Recognition of a type I restriction-modification specificity domain by a helical minibinder

The target was a DNA specificity domain-containing protein of a type I restriction-modification system from Eubacteriales. Its binding site was mostly helical, with aromatic and aliphatic side chains bordered by polar and charged ones.

Target sequence: MSTLGEISTIKTGKLNSEAAAINGIYPFFTCSQETYRTNTFSFDQEAVLLAGNNASAIYPLKIYCGKFDVYQRTYVISSNNRFVSNKQLYFVLKQQLNEFKGISSGTTTKFLTMKILTPIPVVIAPEDIATSFINITNKIFETIFQNQREIEHLRELQMIVLGELSRD

Starting binder, 74 residues: MSDDEEREIEELYDRMLELVFRMFASGLLPEQEDTIEEIDETLDKLQKTDDEREKRRYRRRLRRLMRRLERALR

Predicted complex (target, then binder):
Amino acid sequence: MSTLGEISTIKTGKLNSEAAAINGIYPFFTCSQETYRTNTFSFDQEAVLLAGNNASAIYPLKIYCGKFDVYQRTYVISSNNRFVSNKQLYFVLKQQLNEFKGISSGTTTKFLTMKILTPIPVVIAPEDIATSFINITNKIFETIFQNQREIEHLRELQMIVLGELSRD
Amino acid sequence: MSDDEEREIEELYDRMLELVFRMFASGLLPEQEDTIEEIDETLDKLQKTDDEREKRRYRRRLRRLMRRLERALR
């Protein structure tokens, strides 16, 4: 058993909300459920993105691998332990956020501070179990990403066809 | 694929990942790797087919496989 603070690197973004650009090249992760775009990247890695603000007991939580940039109140969390993957951290945080939501009665708005995040317990599983989880989740996420790219390609072809039919 | 079918696929992946994490937390994951791989493969096939008979077959198989994981967690 370890803690998030011991086995992960926790950083924040540096951009303000004005960095969002409709035609931006890279994902821009903010405290919104929506993923915006921007023209810069400060990160090129796999990471868990966790909003620090709680306006309605909802803290958007995402996982991404690639080039991206981040709003100043959003955390960028990545494991520095070979037996704890970022997919594991994603689910640990997802479970923890459900517990926060159950405790919060809506009487206070709470920012997720480093003092709240760093003691979150994280299991370091035996090697065979950790390896199994890493291999299985990597395969599943690869399937998800490949299928999502195929869907986006088909939608692009459909838009081209509809555009051709609409001409004149 | 319709928006309803796309949402169904997303929900099935979310459910599978939740079960995988629970099995990991319970130390049962290595025992269930083959079942989880079959679920992933069946979801991939369900997403890619246009045949309604195959879709019904894949959905039935997914329900059976998901129940197998759920029973192992009890």
């Amino acid at each position: 058993m370890s803690t998030l603070g011991e086995i992960s690197t926790i950083k924040t973004g540096k951009l303000n909300s004005e960095a969002a650009a409709i035609n931006g090249i890279y994902p821009f992760f903010t405290c919104s459920q929506e993923t915006y775009r921007t023209n810069t990247f400060s990160f090129d890695q796999e990471a868990v993105l966790l909003a620090g603000n709680n306006a309605s007991a909802i803290y958007p939580l995402k996982i991404y691998c690639g080039k991206f940039d981040v709003y100043q109140r959003t955390y960028v969390i990545s494991s520095n332990n070979r037996f704890v993957s970022n997919k594991q951290l994603y689910f640990v945080l997802k479970q923890q956020l459900n517990e926060f939501k159950g405790i919060s009665s809506g009487t206070t708005t709470k920012f997720l501070t480093m003092k709240i995040l760093t003691p979150i317990p994280v299991v370091i599983a035996p090697e065979d179990i950790a390896t199994s989880f890493i291999n299985i989740t990597n395969k599943i996420f690869e399937t998800i990403f490949q299928n999502q790219r195929e869907i986006e390609h088909l939608r692009e072809l459909q838009m081209i066809v509809l555009g051709e039919l609409s001409r004149d | 694929m319709s928006d309803d079918e796309e949402r169904e696929i997303e929900e099935l992946y979310d459910r599978m990942l939740e079960l995988v994490f629970r099995m990991f937390a319970s130390g049962l994951l290595p025992e269930q790797e083959d079942t989880i791989e079959e679920i992933d493969e069946t979801l991939d096939k369900l997403q890619k087919t246009d045949d309604e008979r195959e879709k019904r077959r894949y959905r039935r198989r997914l329900r059976r496989l998901m129940r197998r994981l759920e029973r192992a967690l009890r």

Two binder helices covered the site. The first laid Y13, M16, L17, V20, F21 and F24 against a hydrophobic surface that included target F91, V92, I129, F133, I140 and I144. The second crossed target I136 and offered acidic side chains to target S132, K139, T143 and N147.

Every structure and every reported effect on binding was a computational prediction, not an experimental measurement. Each design was made from, and compared with, the highest-ranked sequence up to that point, called the template.

The first design, L17I/D40L, ranked worse than the starting binder. In the first helix, the β-branched isoleucine kept contact with target F91 and I140 but no longer reached F141. In the second, leucine lay against target K139, I140 and T143, giving up the aspartate's hydrogen bond to T143. A salt bridge from binder E6 to target R155 also disappeared. Either mutation could have been responsible.

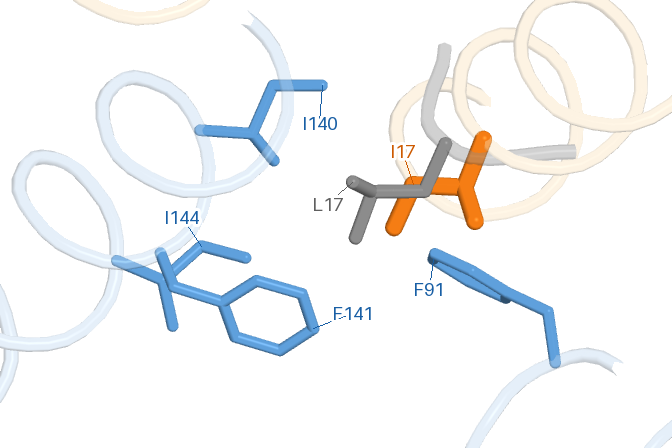
L17I beside target F91, I140, F141 and I144, with the old side chain in gray, the new one in orange and target residues in blue. Throughout, dashed lines are the polar contacts of just the one model drawn; only those that persist from model to model count as bonds in the text.

F24Y was predicted to diminish binding. The phenylalanine sat among target Q88, A125, I129 and F133, and tyrosine kept these neighbors while adding A130. However, binder F21, L29 and I36 lost contact with target F133, S132 and I136, respectively. Making room for the hydroxyl may have loosened the surrounding fit.

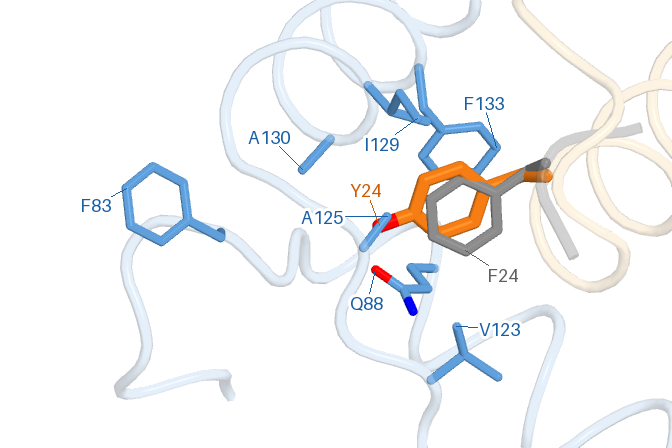
F24Y among target Q88, A125, I129, A130 and F133.

Predicted affinity rose with L46I, which became the template. This second-helix leucine had no consistent target contact, and isoleucine only grazed target T143, but the binder shifted on the site. Binder E18 and D40 formed salt bridges with target K94 and K139, and L17 reached target T137, while L29 and E33 came away from target I136. The benefit probably arose indirectly, through this repositioning.

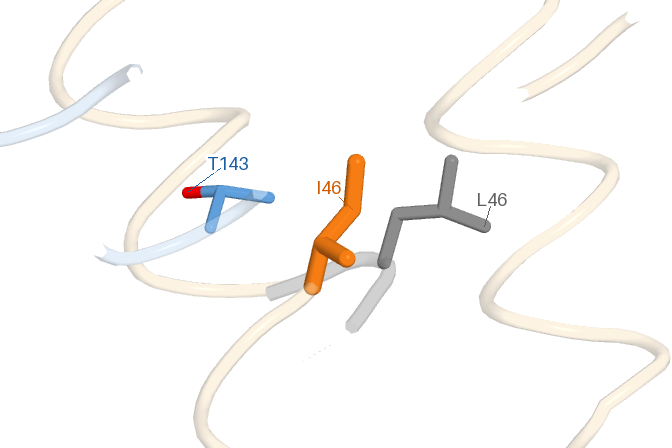
L46I near target T143, with the old binder superimposed on the new pose.

The calculation disfavored Y13T/F24Y. Binder Y13 had spanned target T143 and I144, whereas the shorter threonine reached only I144. The tyrosine at 24 hydrogen-bonded to the backbone of target A125 but left Q88, and the bridge from binder E18 to target K94 was lost. Since F24Y had already been unfavorable alone, the cost of Y13T remained uncertain.

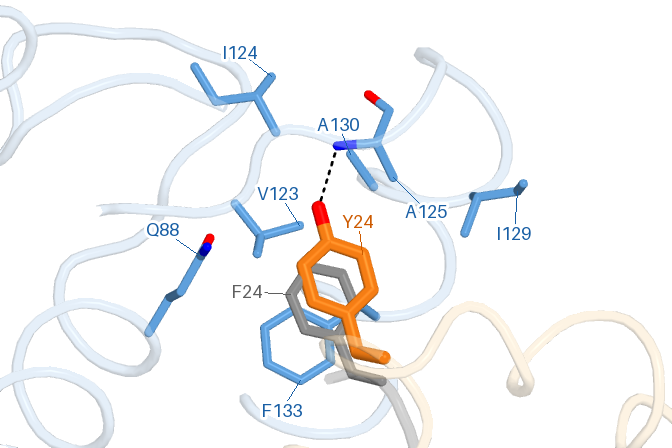
F24Y with target Q88, A125, I129, A130 and F133.

E10N/D14E left predicted affinity essentially unchanged, and the template was kept. Binder position 10 exchanged a glancing contact with target I151 for one with Q148, staying near N147, while position 14 lost its faint contact with target I144. Binder M1 settled against target I151. Both mutated residues were peripheral in this pose, which probably explained the tolerance.

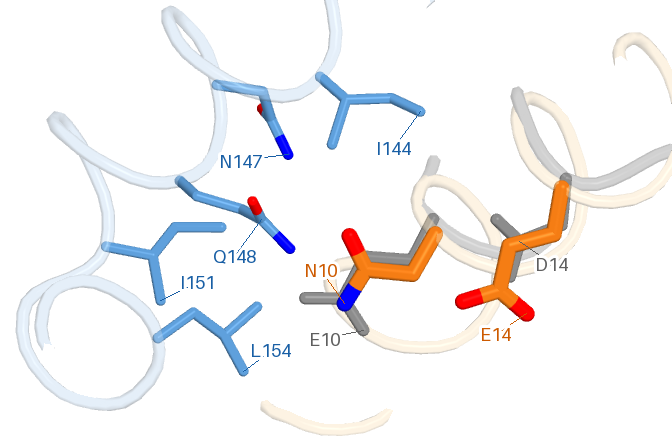
E10N and D14E near target I144, N147, Q148 and I151.

On its own, E10N also ranked level with the template. Asparagine only brushed target N147, and binder M1 again met target I151. The negative charge at position 10 appeared dispensable.

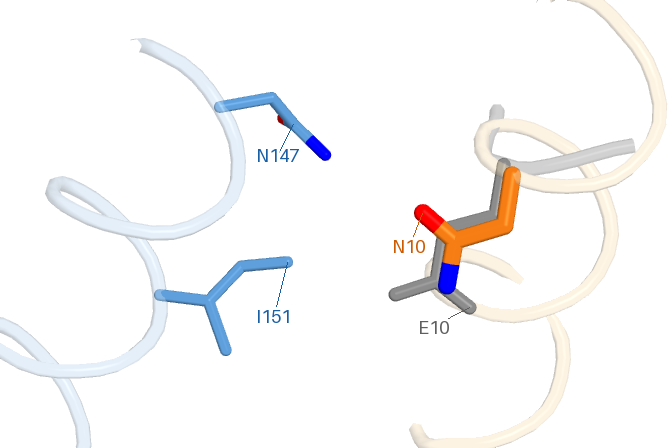
E10N beside target N147 and I151.

E6L/L43E was neither favored nor disfavored, and was not carried forward. Leucine at 6 gave up the salt bridge to target R155, lay against E150 and I151, and hydrogen-bonded through its backbone to N147. Binder L43 had rested on target K139, I140 and T143; glutamate stayed against K139 and hydrogen-bonded to T143. Elsewhere, binder Y13 gained target I140 while Q47 lost hydrogen bonds, so gains and losses may have canceled.

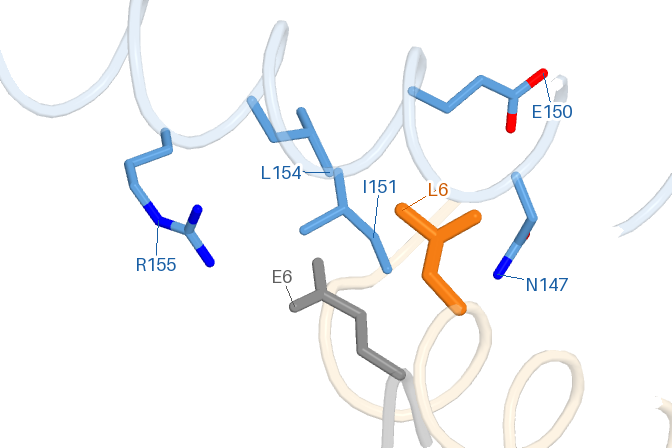
E6L with target N147, E150, I151 and R155.

Predicted affinity fell with L17M/L43Q. Methionine retained the leucine's partners, target F91, T137, I140 and F141, but glutamine at 43 made only tenuous contact with target I136, K139 and I140. Binder Q47 lost its hydrogen bonds to target K139 and Q146, and binder K55 its salt bridge to target E150. These losses pointed toward the second helix, although neither mutation was tested alone.

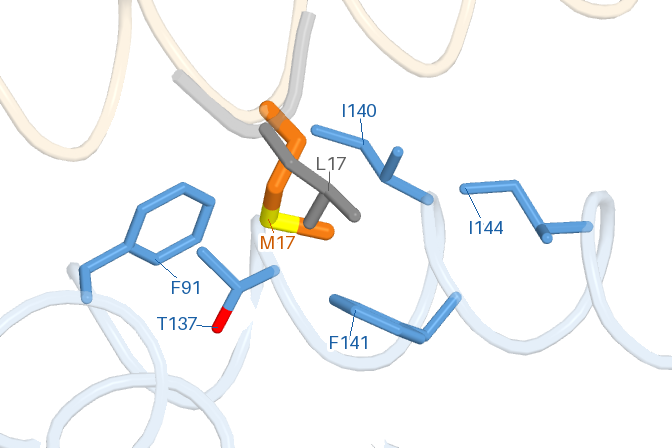
L17M against target F91, T137, I140 and F141.

E6L alone had no appreciable effect on predicted binding. Leucine preserved the contact with target I151 and forfeited the salt bridge to R155. An ion pair at the edge of an interface competes with water, and this one seemed to contribute little.

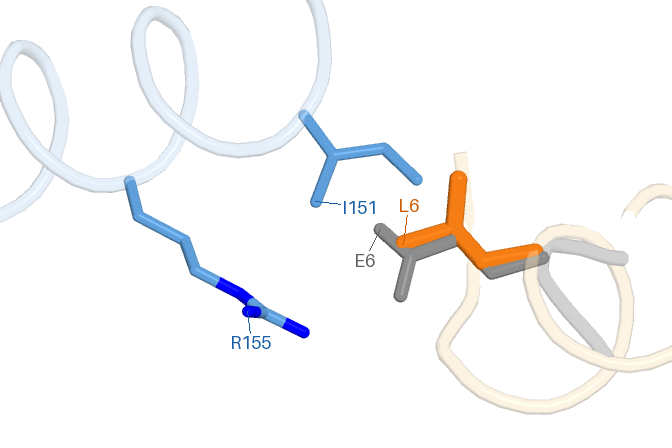
E6L beside target I151 and R155.

E6L/L17G was predicted to boost binding and became the new template. Leucine at 6 now only skimmed target N147. Binder L17 had pressed against target F91, T137, I140 and F141, whereas glycine scarcely met F91 and I140. In exchange, binder Y13 reached target I140, and D14 lay against target Y90 and hydrogen-bonded to it, although L43 and Q47 lost contacts.

Because E6L alone had been neutral on the same template, the gain most likely came from L17G. Glycine usually destabilizes a helix, but lacking a side chain it also permits close approach. The leucine may have acted as a spacer that kept its neighbors from settling onto the target.

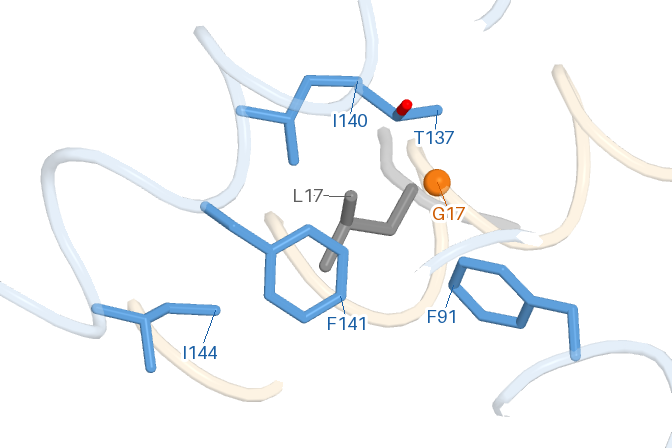
L17G facing target F91, T137, I140 and F141.

With E10R, predicted affinity held steady. The long arginine side chain lay against target I144, which glutamate had only grazed. Even a charge reversal thus made little difference at this first-helix position, and the mutation was not retained.

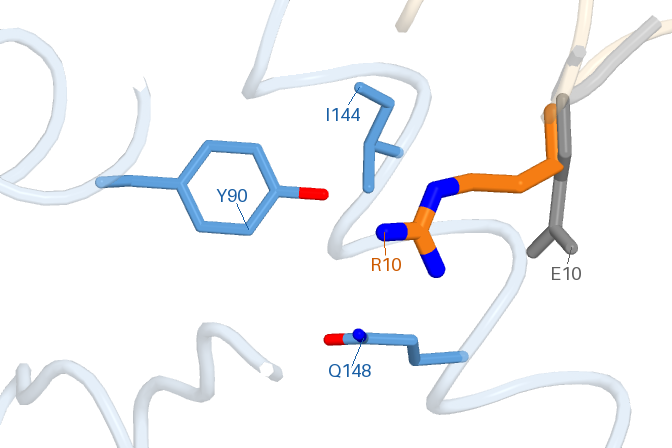
E10R near target Y90, I144 and Q148.

F21Y ranked about the same as the template and was also left behind. Tyrosine kept the phenylalanine's contacts with target F91, V92 and F133, and binder F24 gained one with target V123. Unlike position 24, this aromatic position seemed to have room for a hydroxyl, though it gained nothing from it.

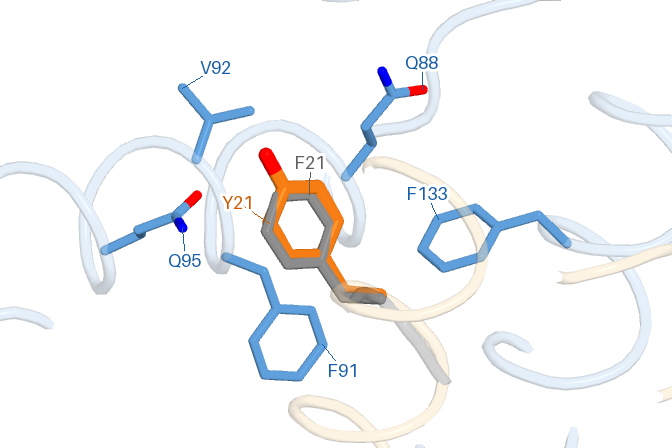
F21Y among target Q88, F91, V92, Q95 and F133.

V20A/I39V was disfavored by the calculation. Binder V20 had rested on target F133, while alanine made only marginal contact with F133, I136 and T137. Position 39, in the second helix, brushed target I136 both before and after. Binder D40 also lost close packing with target I136 and K139. Weaker coverage of F133 was a plausible cause, but the two truncations were not separated.

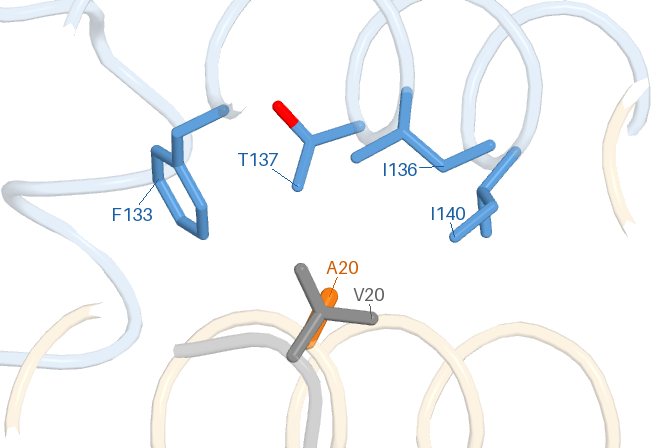
V20A near target F133, I136, T137 and I140.

Predicted affinity fell sharply with G17L/I36V. The restored leucine contacted target F91, T137, I140, F141 and I144, and valine at 36 still met target I136, as isoleucine had. Binder L43 and Q47 regained contacts, but Y13 lost target I140 and D14 lost target Y90, reversing the gains seen with glycine. This supported the spacer interpretation, although I36V may have added to the large penalty.

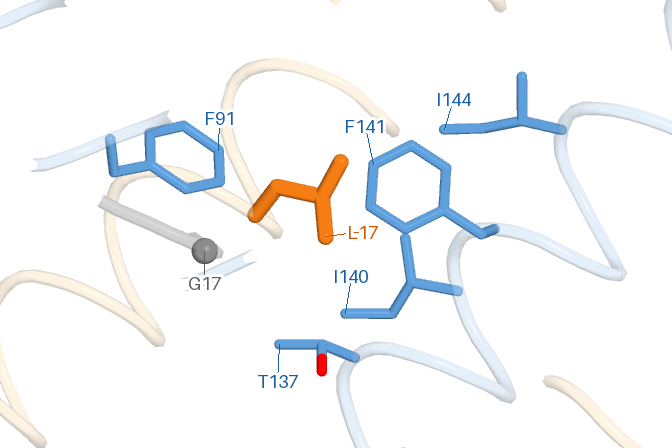
G17L against target F91, T137, I140, F141 and I144.

The single mutation L43A was predicted to diminish binding. In this template the leucine lay along target K139, which alanine could hardly reach. A lysine offers several nonpolar methylene groups beneath its charge, and covering them probably mattered. The earlier tolerance of glutamate, which also stayed against K139, fitted this reading.

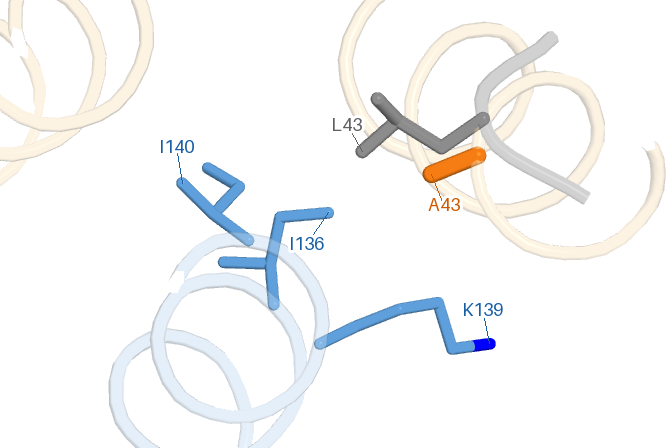
L43A near target I136, K139 and I140.

D14L/P30M made no clear difference to the ranking, so the template stood. Leucine at 14 abandoned the aspartate's hydrogen bond to target Y90 and salt bridge to K94, turning instead to target F141 and I144. Methionine at 30 met target I129, as proline had. Nonpolar contact may have compensated for the lost polar bonds, which suggested that D14 itself was not essential.

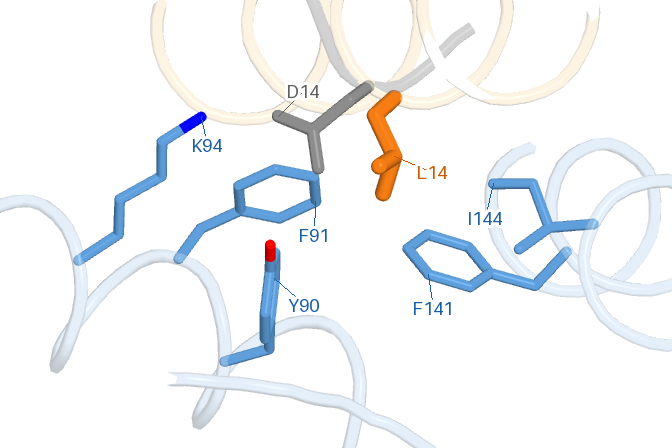
D14L among target Y90, F91, K94, F141 and I144.

F21W/D44V ranked far worse. Tryptophan kept contact with target F91, V92 and F133 and added a hydrogen bond to Q95. Valine at 44 still touched target K139 but could not form the aspartate's salt bridge, and binder D14 lost its contacts with target Y90 and K94. The bulkier ring may have displaced the first helix, but its effect could not be distinguished from that of the lost charge.

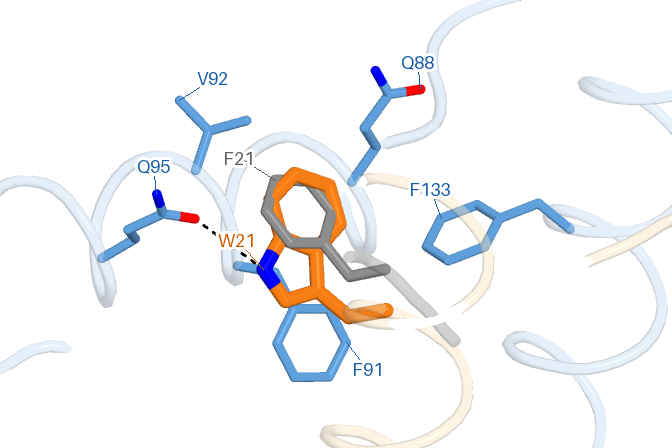
F21W with target F91, V92, Q95 and F133.

The best design overall carried E6L/L17G/L46I. It ranked far better than the starting binder, and its interface was predicted with confidence.

Final sequence: MSDDELREIEELYDRMGELVFRMFASGLLPEQEDTIEEIDETLDKIQKTDDEREKRRYRRRLRRLMRRLERALR

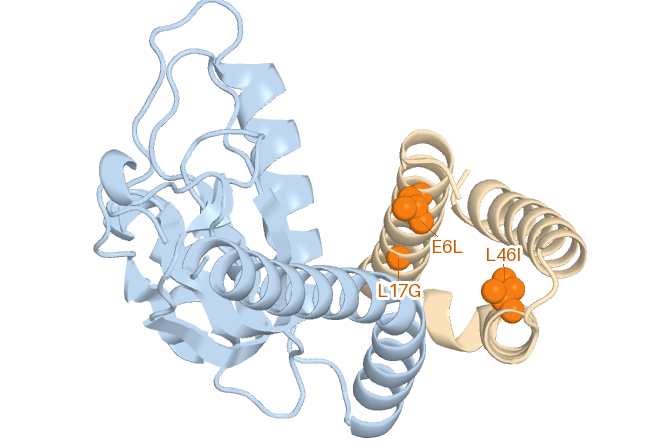
The final complex, with the target in pale blue, the binder in pale orange and side chains that differ from the start as orange spheres.

Taken together, the predictions favored a closely seated first helix with nonpolar side chains around target F133 and I140. Binder Y13 and M16 covered target I140, V20 met F133, and F21 and F24 spanned the surface from F91 and V92 to A125 and I129. Phenylalanine or tyrosine suited position 21, while position 24 preferred phenylalanine. Glycine was favored over leucine at 17, facing target F91 and I140, even though leucine made more contact itself.

Along the second helix, the preferred model placed L29, P30 and I36 against target F133, I129 and I136, respectively, with isoleucine at 46 apparently influencing the pose. Target K139 was met by a side chain long enough to cover it at binder position 43, and by acids at 40 and 44. Binder D14 and E18 similarly paired with target K94, although D14 appeared replaceable and the peripheral positions 6 and 10 were permissive.

The calculations argued most directly against tyrosine at 24, alanine at 43 and a return to bulk at 17. With less certainty, because these mutations came in pairs, they also discouraged smaller residues at 13, 20, 36 and 39, tryptophan at 21, and nonpolar replacements for the acids at 40 and 44.